Biochemist: The target is the bacterial large ribosomal subunit protein uL10: MPTTQKVAVVEQVAEQLNQAKSVFLTDFSGLNVEEMNELRRAFGGANVQYRVVKNTLARLSVKSAGCEELLDFLEGPTGIAFGMDDPAAPAKVIHAFSRKSDKLNVKACLFEGVLMDSERLQDLATLPSRPEMLGRLSGVLNAPLSNLVYSLNGLLSKLVYALDAVKRQKEDGSQ

The starting nanobody, numbered sequentially along its chain, is: DVQLVESGGGLVQPGGSLRLSCAASESIESTDTWAWYRQGPGEQRELVAVIYAYDVKDYADSVKGRFTISRDNAKNMVYLLMSNLRPEDTAVYYCNRVHSEPWGQGTQVTVSS

Co-folded model of the target and the binder:
Amino acid sequence: MPTTQKVAVVEQVAEQLNQAKSVFLTDFSGLNVEEMNELRRAFGGANVQYRVVKNTLARLSVKSAGCEELLDFLEGPTGIAFGMDDPAAPAKVIHAFSRKSDKLNVKACLFEGVLMDSERLQDLATLPSRPEMLGRLSGVLNAPLSNLVYSLNGLLSKLVYALDAVKRQKEDGSQ
Amino acid sequence: DVQLVESGGGLVQPGGSLRLSCAASESIESTDTWAWYRQGPGEQRELVAVIYAYDVKDYADSVKGRFTISRDNAKNMVYLLMSNLRPEDTAVYYCNRVHSEPWGQGTQVTVSS
Repeated sequence: MPTTQKVAVVEQVAEQLNQAKSVFLTDFSGLNVEEMNELRRAFGGANVQYRVVKNTLARLSVKSAGCEELLDFLEGPTGIAFGMDDPAAPAKVIHAFSRKSDKLNVKACLFEGVLMDSERLQDLATLPSRPEMLGRLSGVLNAPLSNLVYSLNGLLSKLVYALDAVKRQKEDGSQ
Repeated sequence: DVQLVESGGGLVQPGGSLRLSCAASESIESTDTWAWYRQGPGEQRELVAVIYAYDVKDYADSVKGRFTISRDNAKNMVYLLMSNLRPEDTAVYYCNRVHSEPWGQGTQVTVSS
């Protein structure tokens, strides 16, 4: 394994793991070259870094970054999406891409350092961005009150999931 | 720039053991990546063992199970424990922080009967 180039990959991925606000492990095994290029452009447009890394190097990176919770999910073809600014951005890109193709799957997510299961990943994908949230509120003000209650309840649920994920990360500790 | 002093090399019989030491002039952080390299006559320097953050270790296939890298950050030391040595392990051994340009003098390891 160890060449200087492979060591550099391990260090780069470990640094991305430590800097990212969210980390998504994806299974891309059904995607062709065109679909993969489209996915990379979508991530790039959302300021999400995306890397395909051999699992042996990814495991070294995960260990050296202290993210051992991800080890069990590094089987088969794995692409790693790093949410650098908006921790929900990778989920939003994956969700949008999945409406056009059913071939991309999420294996696991660390959101603000907390491991999240697949049910929670769907909720993260539907969180509106700040501009979207303002636009949705403006539209709801012109609609019946029931639409406003429905929209606000959805936002509150997603916020509770995000806050609960942060709380569990603190309770699980770094030990 | 880091100054590096490798030591602990010598002449040893096949199957023998040696412990190499590397003294660094600056502090070794737990997050630094350090490595041992070797260079045979007329060959390129090759990486044989690496220690990443949190003491995560990896080895070249030719030395797996025989070599162990370790470090003592309090003493600014990196070590290579070599066991079950073979004539093919004969080389000058160097340590360095990965991606660092300055190299030490190295320490010669010679394995022969």

Structural biologist: Every structure and binding effect we discuss is inferred by computation, not measured.

Biochemist: What does D58R do in the nanobody's CDR2?

Structural biologist: Predicted binding is much weaker. Asp58 rests against target Leu60, but with arginine there is no reliable pose. A long, positive side chain may not fit where a short acid does.

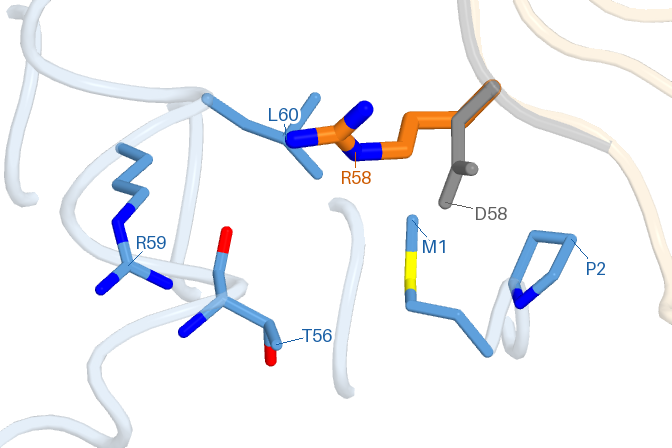
D58R is overlaid on the parent's pose near target Pro2, Arg59 and Leu60, with the old side chain gray, the new one orange and target residues blue. Each close-up shows one of several predicted models, with close polar atoms joined by dashes; only those that persist from model to model count as bonds in the text.

Biochemist: And H99K, in CDR3?

Structural biologist: It weakens predicted binding. His99 touches target Ala8 and hydrogen-bonds to target Glu11. Lysine could pair with that acid, yet the complex becomes uncertain, suggesting that the ring's shape and bonding geometry matter.

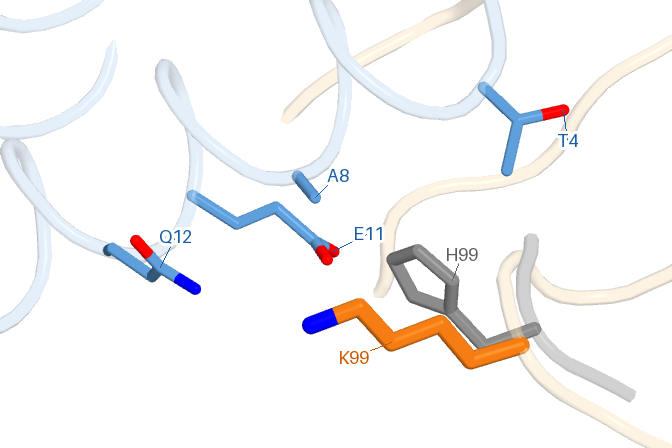
H99K is shown with target Ala8 and Glu11.

Biochemist: How about Y52G, in CDR2?

Structural biologist: Predicted binding falls sharply. Tyr52 covers Val7 and Val10 on a target helix. Glycine has no side chain to bury those hydrophobic residues, which probably explains why no convincing pose emerges.

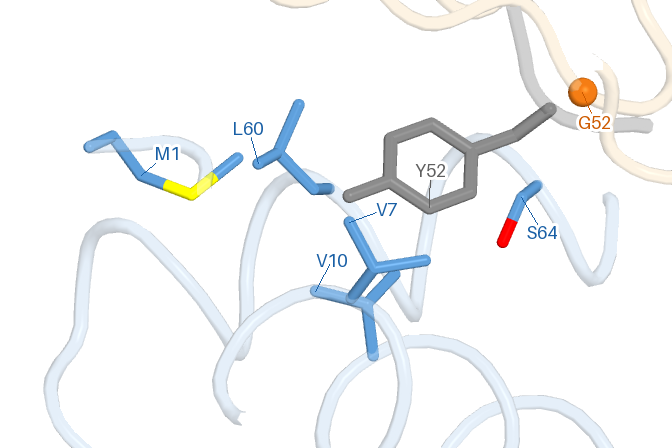
Y52G is overlaid on the parent's pose near target Val7 and Val10.

Biochemist: What happens with T33F, in CDR1?

Structural biologist: This variant has far weaker predicted binding. Thr33 hydrogen-bonds to target Glu11. Phenylalanine cannot supply that bond and adds bulk, and either could account for the unsettled pose.

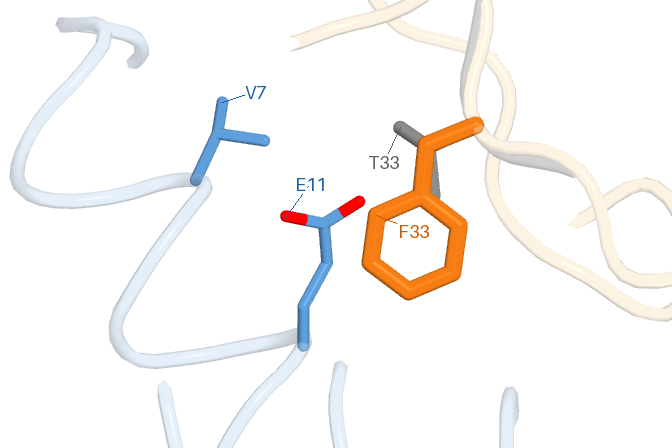
T33F is overlaid on the parent's pose near target Val7 and Glu11.

Biochemist: And Y54F, in CDR2?

Structural biologist: Predicted binding is stronger, so this becomes the parent. Tyr54 lies against target Ser64 and Ala65, while phenylalanine keeps only Ser64. The hydroxyl seems dispensable, but the contacts don't explain the gain.

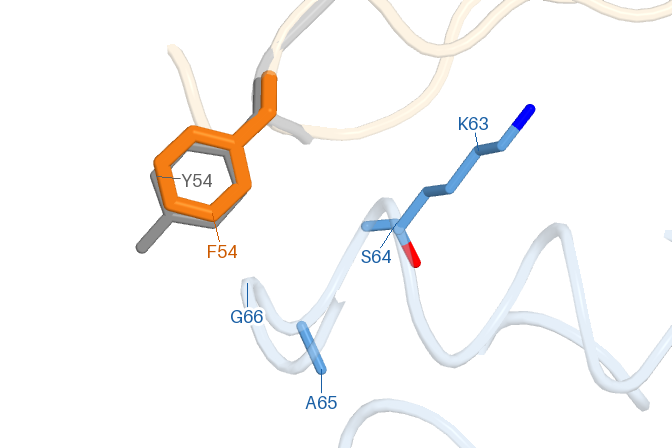
Y54F is shown with target Ser64 and Ala65.

Biochemist: What about its neighbor, with A53F?

Structural biologist: Predicted binding is far weaker than the parent's. Ala53 nestles against target Ser64, and phenylalanine leaves no dependable pose. A rigid ring may be hard to accommodate beside that helix.

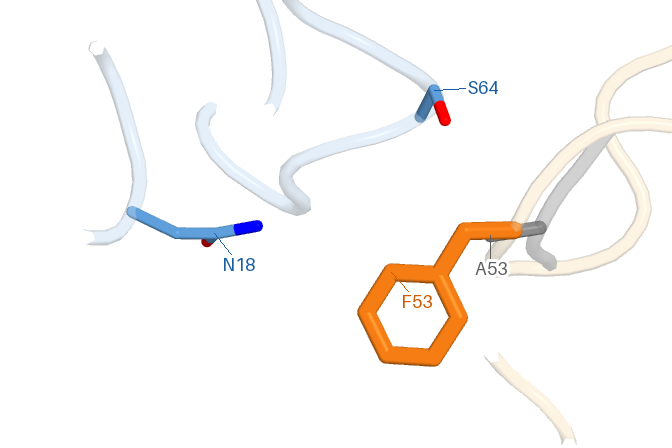
A53F is shown with target Asn18 and Ser64.

Biochemist: And A53Y?

Structural biologist: Again, predicted binding is much weaker. Alanine's contact with target Ser64 gives way to an uncertain complex. Adding a hydroxyl doesn't help, which points to the ring itself.

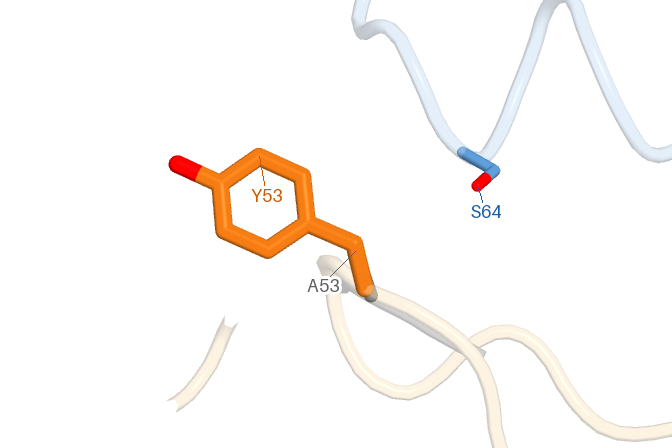
A53Y is shown with target Ser64.

Biochemist: How does V56L fare, further along CDR2?

Structural biologist: It greatly weakens predicted binding. Val56 fits against target Leu60, Lys63 and Ser64, whereas the leucine variant can't be placed with confidence. Leucine is also hydrophobic, but it is longer and branches farther out, so shape is the likely problem.

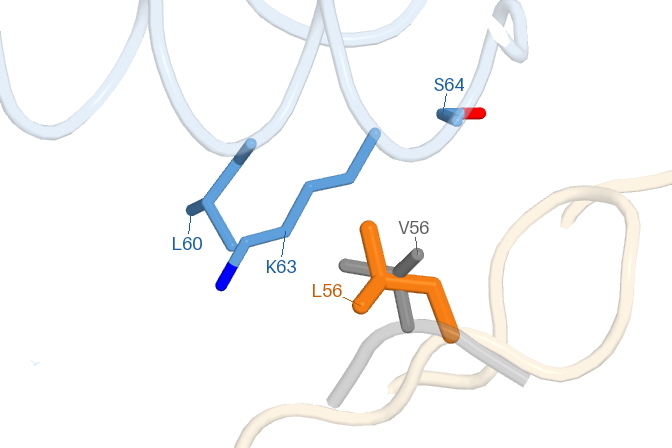
V56L is shown with target Leu60, Lys63 and Ser64.

Biochemist: What does E29P do in CDR1?

Structural biologist: Predicted binding is weaker. Neither glutamate nor proline touches the target consistently, so contacts offer no explanation. Proline might restrict the loop that carries the nanobody's Thr33.

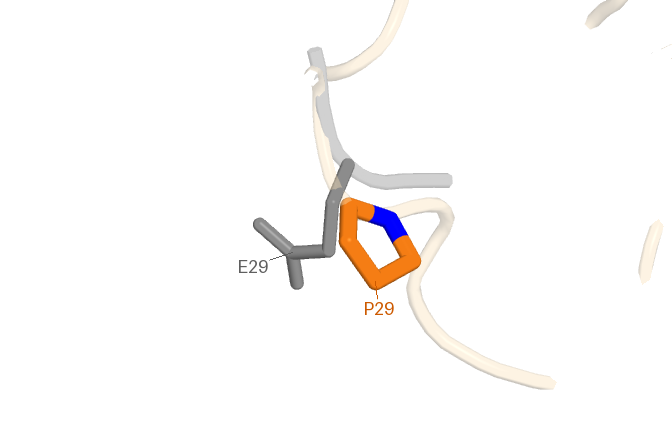
E29P is shown with no target residue close enough to draw.

Biochemist: And V56T?

Structural biologist: Predicted binding strengthens, and the edit joins Y54F in the parent. Threonine keeps valine's contacts with target Leu60, Lys63 and Ser64 and adds a hydrogen bond to the Ser64 backbone. It has nearly valine's shape, so it can plausibly supply a hydroxyl without crowding. Elsewhere, the nanobody's Tyr52 now reaches target Ser64, and Phe54 gains target Ala65 and Gly66.

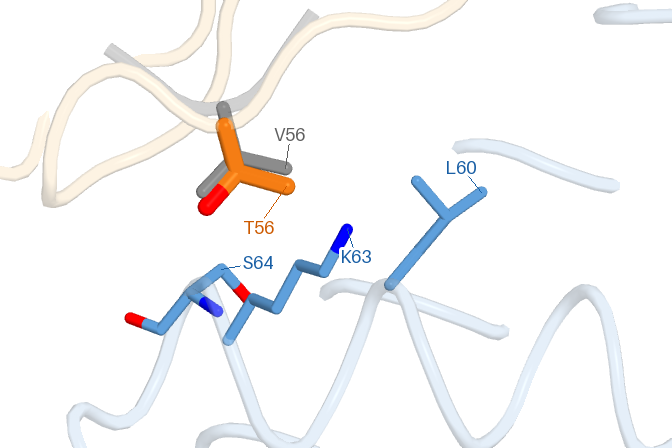
V56T is shown with target Leu60, Lys63 and Ser64.

Biochemist: What follows from T56Q?

Structural biologist: Much weaker predicted binding. Threonine's packing and its bond to the target's Ser64 backbone give way to an unreliable pose. Glutamine can hydrogen-bond too, but like leucine it probably extends too far.

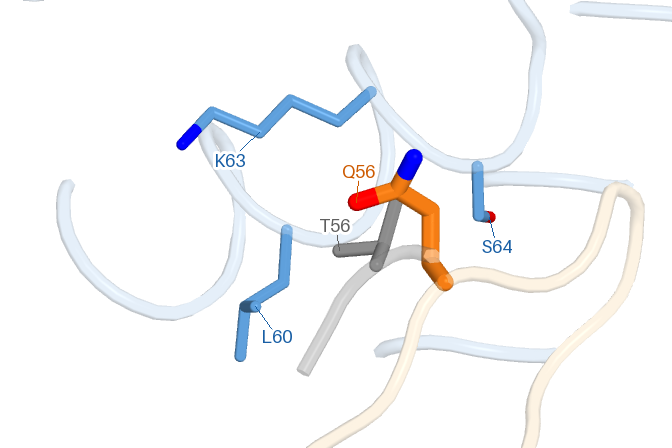
T56Q is shown with target Leu60, Lys63 and Ser64.

Biochemist: How does A53R compare?

Structural biologist: Predicted binding is essentially unchanged, so alanine stays. In this parent Ala53 only grazes target Lys63 and Ser64, while arginine settles against Ser64. Size alone seems not to be the obstacle here, since a flexible chain may bend where the rings could not.

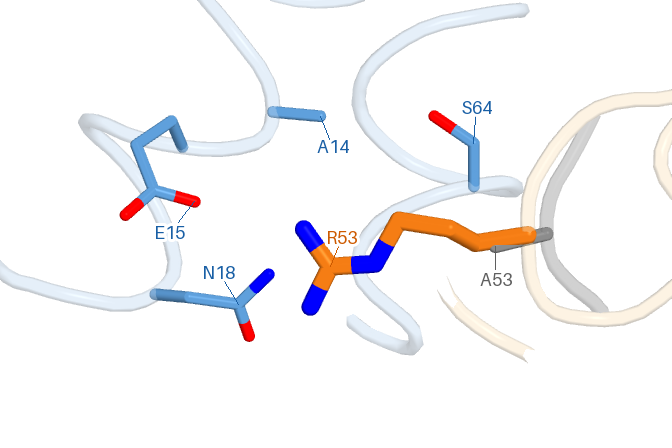
A53R is shown with target Glu15, Asn18 and Ser64.

Biochemist: And Y52K?

Structural biologist: Predicted binding drops steeply. Tyr52 spans target Val7, Val10 and Ser64, and lysine yields no trustworthy pose. Together with the glycine variant, this suggests the patch needs a broad, largely nonpolar surface.

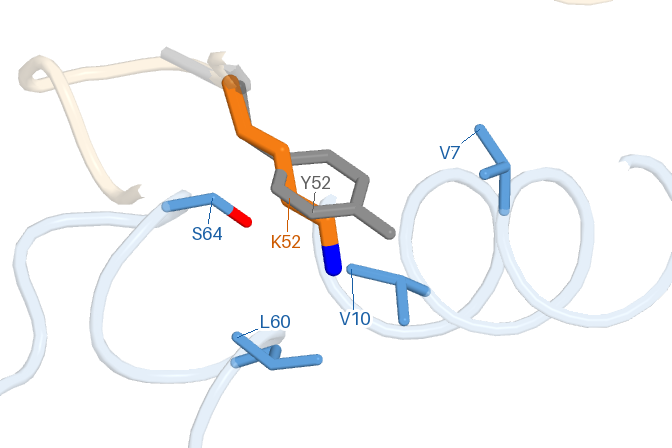
Y52K is overlaid on the parent's pose near target Val7, Val10 and Ser64.

Biochemist: What about D58Y?

Structural biologist: Predicted binding is much weaker. In this parent Asp58 touches target Pro2 and Leu60, but with tyrosine the placement is doubtful. Both tyrosine and arginine add bulk and remove the negative charge, so either change could be responsible.

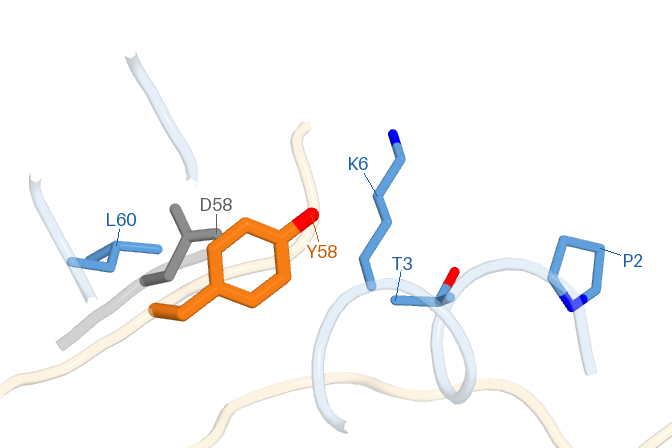
D58Y is shown with target Pro2, Lys6 and Leu60.

Biochemist: What does F54R do?

Structural biologist: It gives stronger predicted binding and becomes the parent. Like Phe54, arginine lies against target Ala65 and Gly66, but it also hydrogen-bonds to the backbone of Ser64 and Ala65. They end a helix, where exposed carbonyls generally suit a positively charged donor. That probably outweighs the contact that the nanobody's Tyr52 loses with target Ser64.

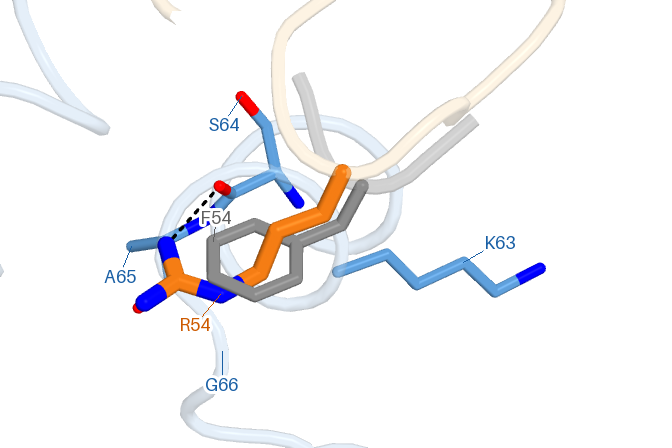
F54R is shown with target Ser64, Ala65 and Gly66.

Biochemist: And K57A, also in CDR2?

Structural biologist: Predicted binding is about the same, and the parent keeps lysine. Either residue merely brushes target Leu60, so this side chain seems to contribute little.

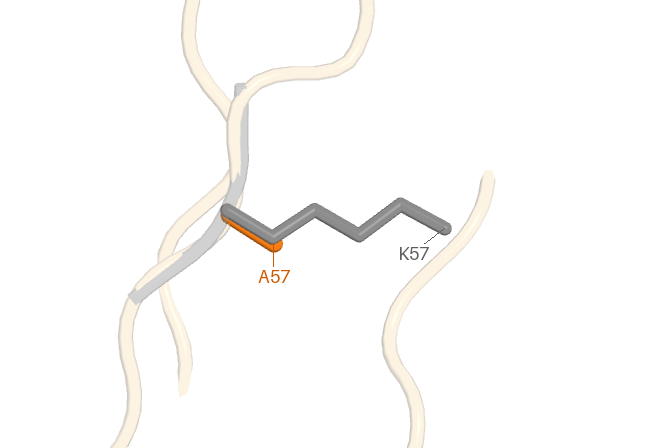
K57A is shown with no target residue close enough to draw.

Biochemist: How does T33K fare?

Structural biologist: Predicted binding is far weaker. Thr33's hydrogen bond to target Glu11 is replaced by an uncertain pose, despite lysine's complementary charge. With phenylalanine also disfavored, the site probably needs a short polar side chain.

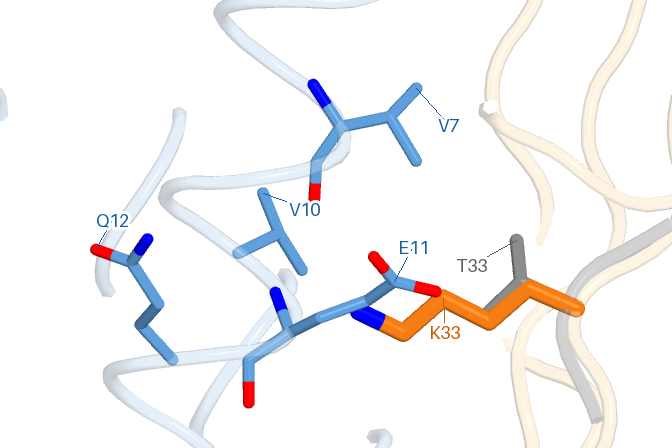
T33K is overlaid on the parent's pose near target Val7, Val10 and Glu11.

Biochemist: Which design comes out best overall?

Structural biologist: The one carrying Y54R and V56T. Its interface is confidently modelled, and its predicted binding is much stronger than the starting nanobody's. Its sequence is: DVQLVESGGGLVQPGGSLRLSCAASESIESTDTWAWYRQGPGEQRELVAVIYARDTKDYADSVKGRFTISRDNAKNMVYLLMSNLRPEDTAVYYCNRVHSEPWGQGTQVTVSS

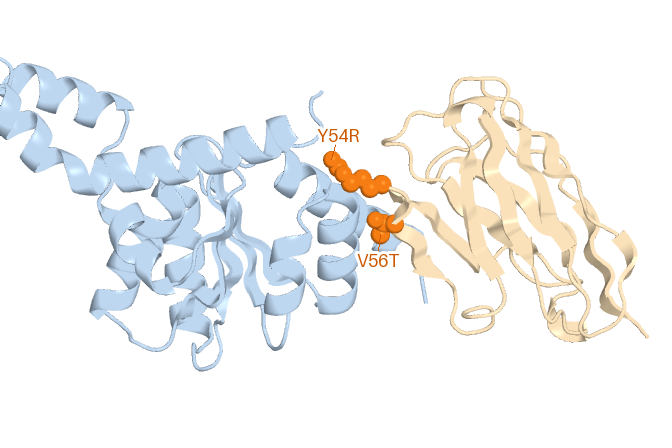
The final complex shows the target in pale blue and the nanobody in pale orange, with the changed side chains, Arg54 and Thr56, as orange spheres.

Biochemist: So what does this target want from a binder?

Structural biologist: The predictions favor hydrophobic cover and well-placed hydrogen bonds across two helices. On one, the nanobody's Tyr52 lays a broad ring over target Val7 and Val10, while short, polar Thr33 and the His99 ring bond to target Glu11. Nanobody Val98 and framework Leu47 add packing against target Val7 and Pro2, respectively, though neither is varied here.

On the other helix, the predictions favor donors that reach the target's backbone: compact threonine at nanobody position 56 for Ser64, and long arginine at 54 for Ser64 and Ala65. Small, acidic Asp58 is preferred beside target Leu60.

In the nanobody, they argue against rings at 53, longer side chains at 33, 56 or 58, glycine or lysine at 52, and proline at 29. Lysine at 33 or 99 is also disfavored, even with target Glu11 nearby, which suggests that an opposite charge is not enough without the right fit.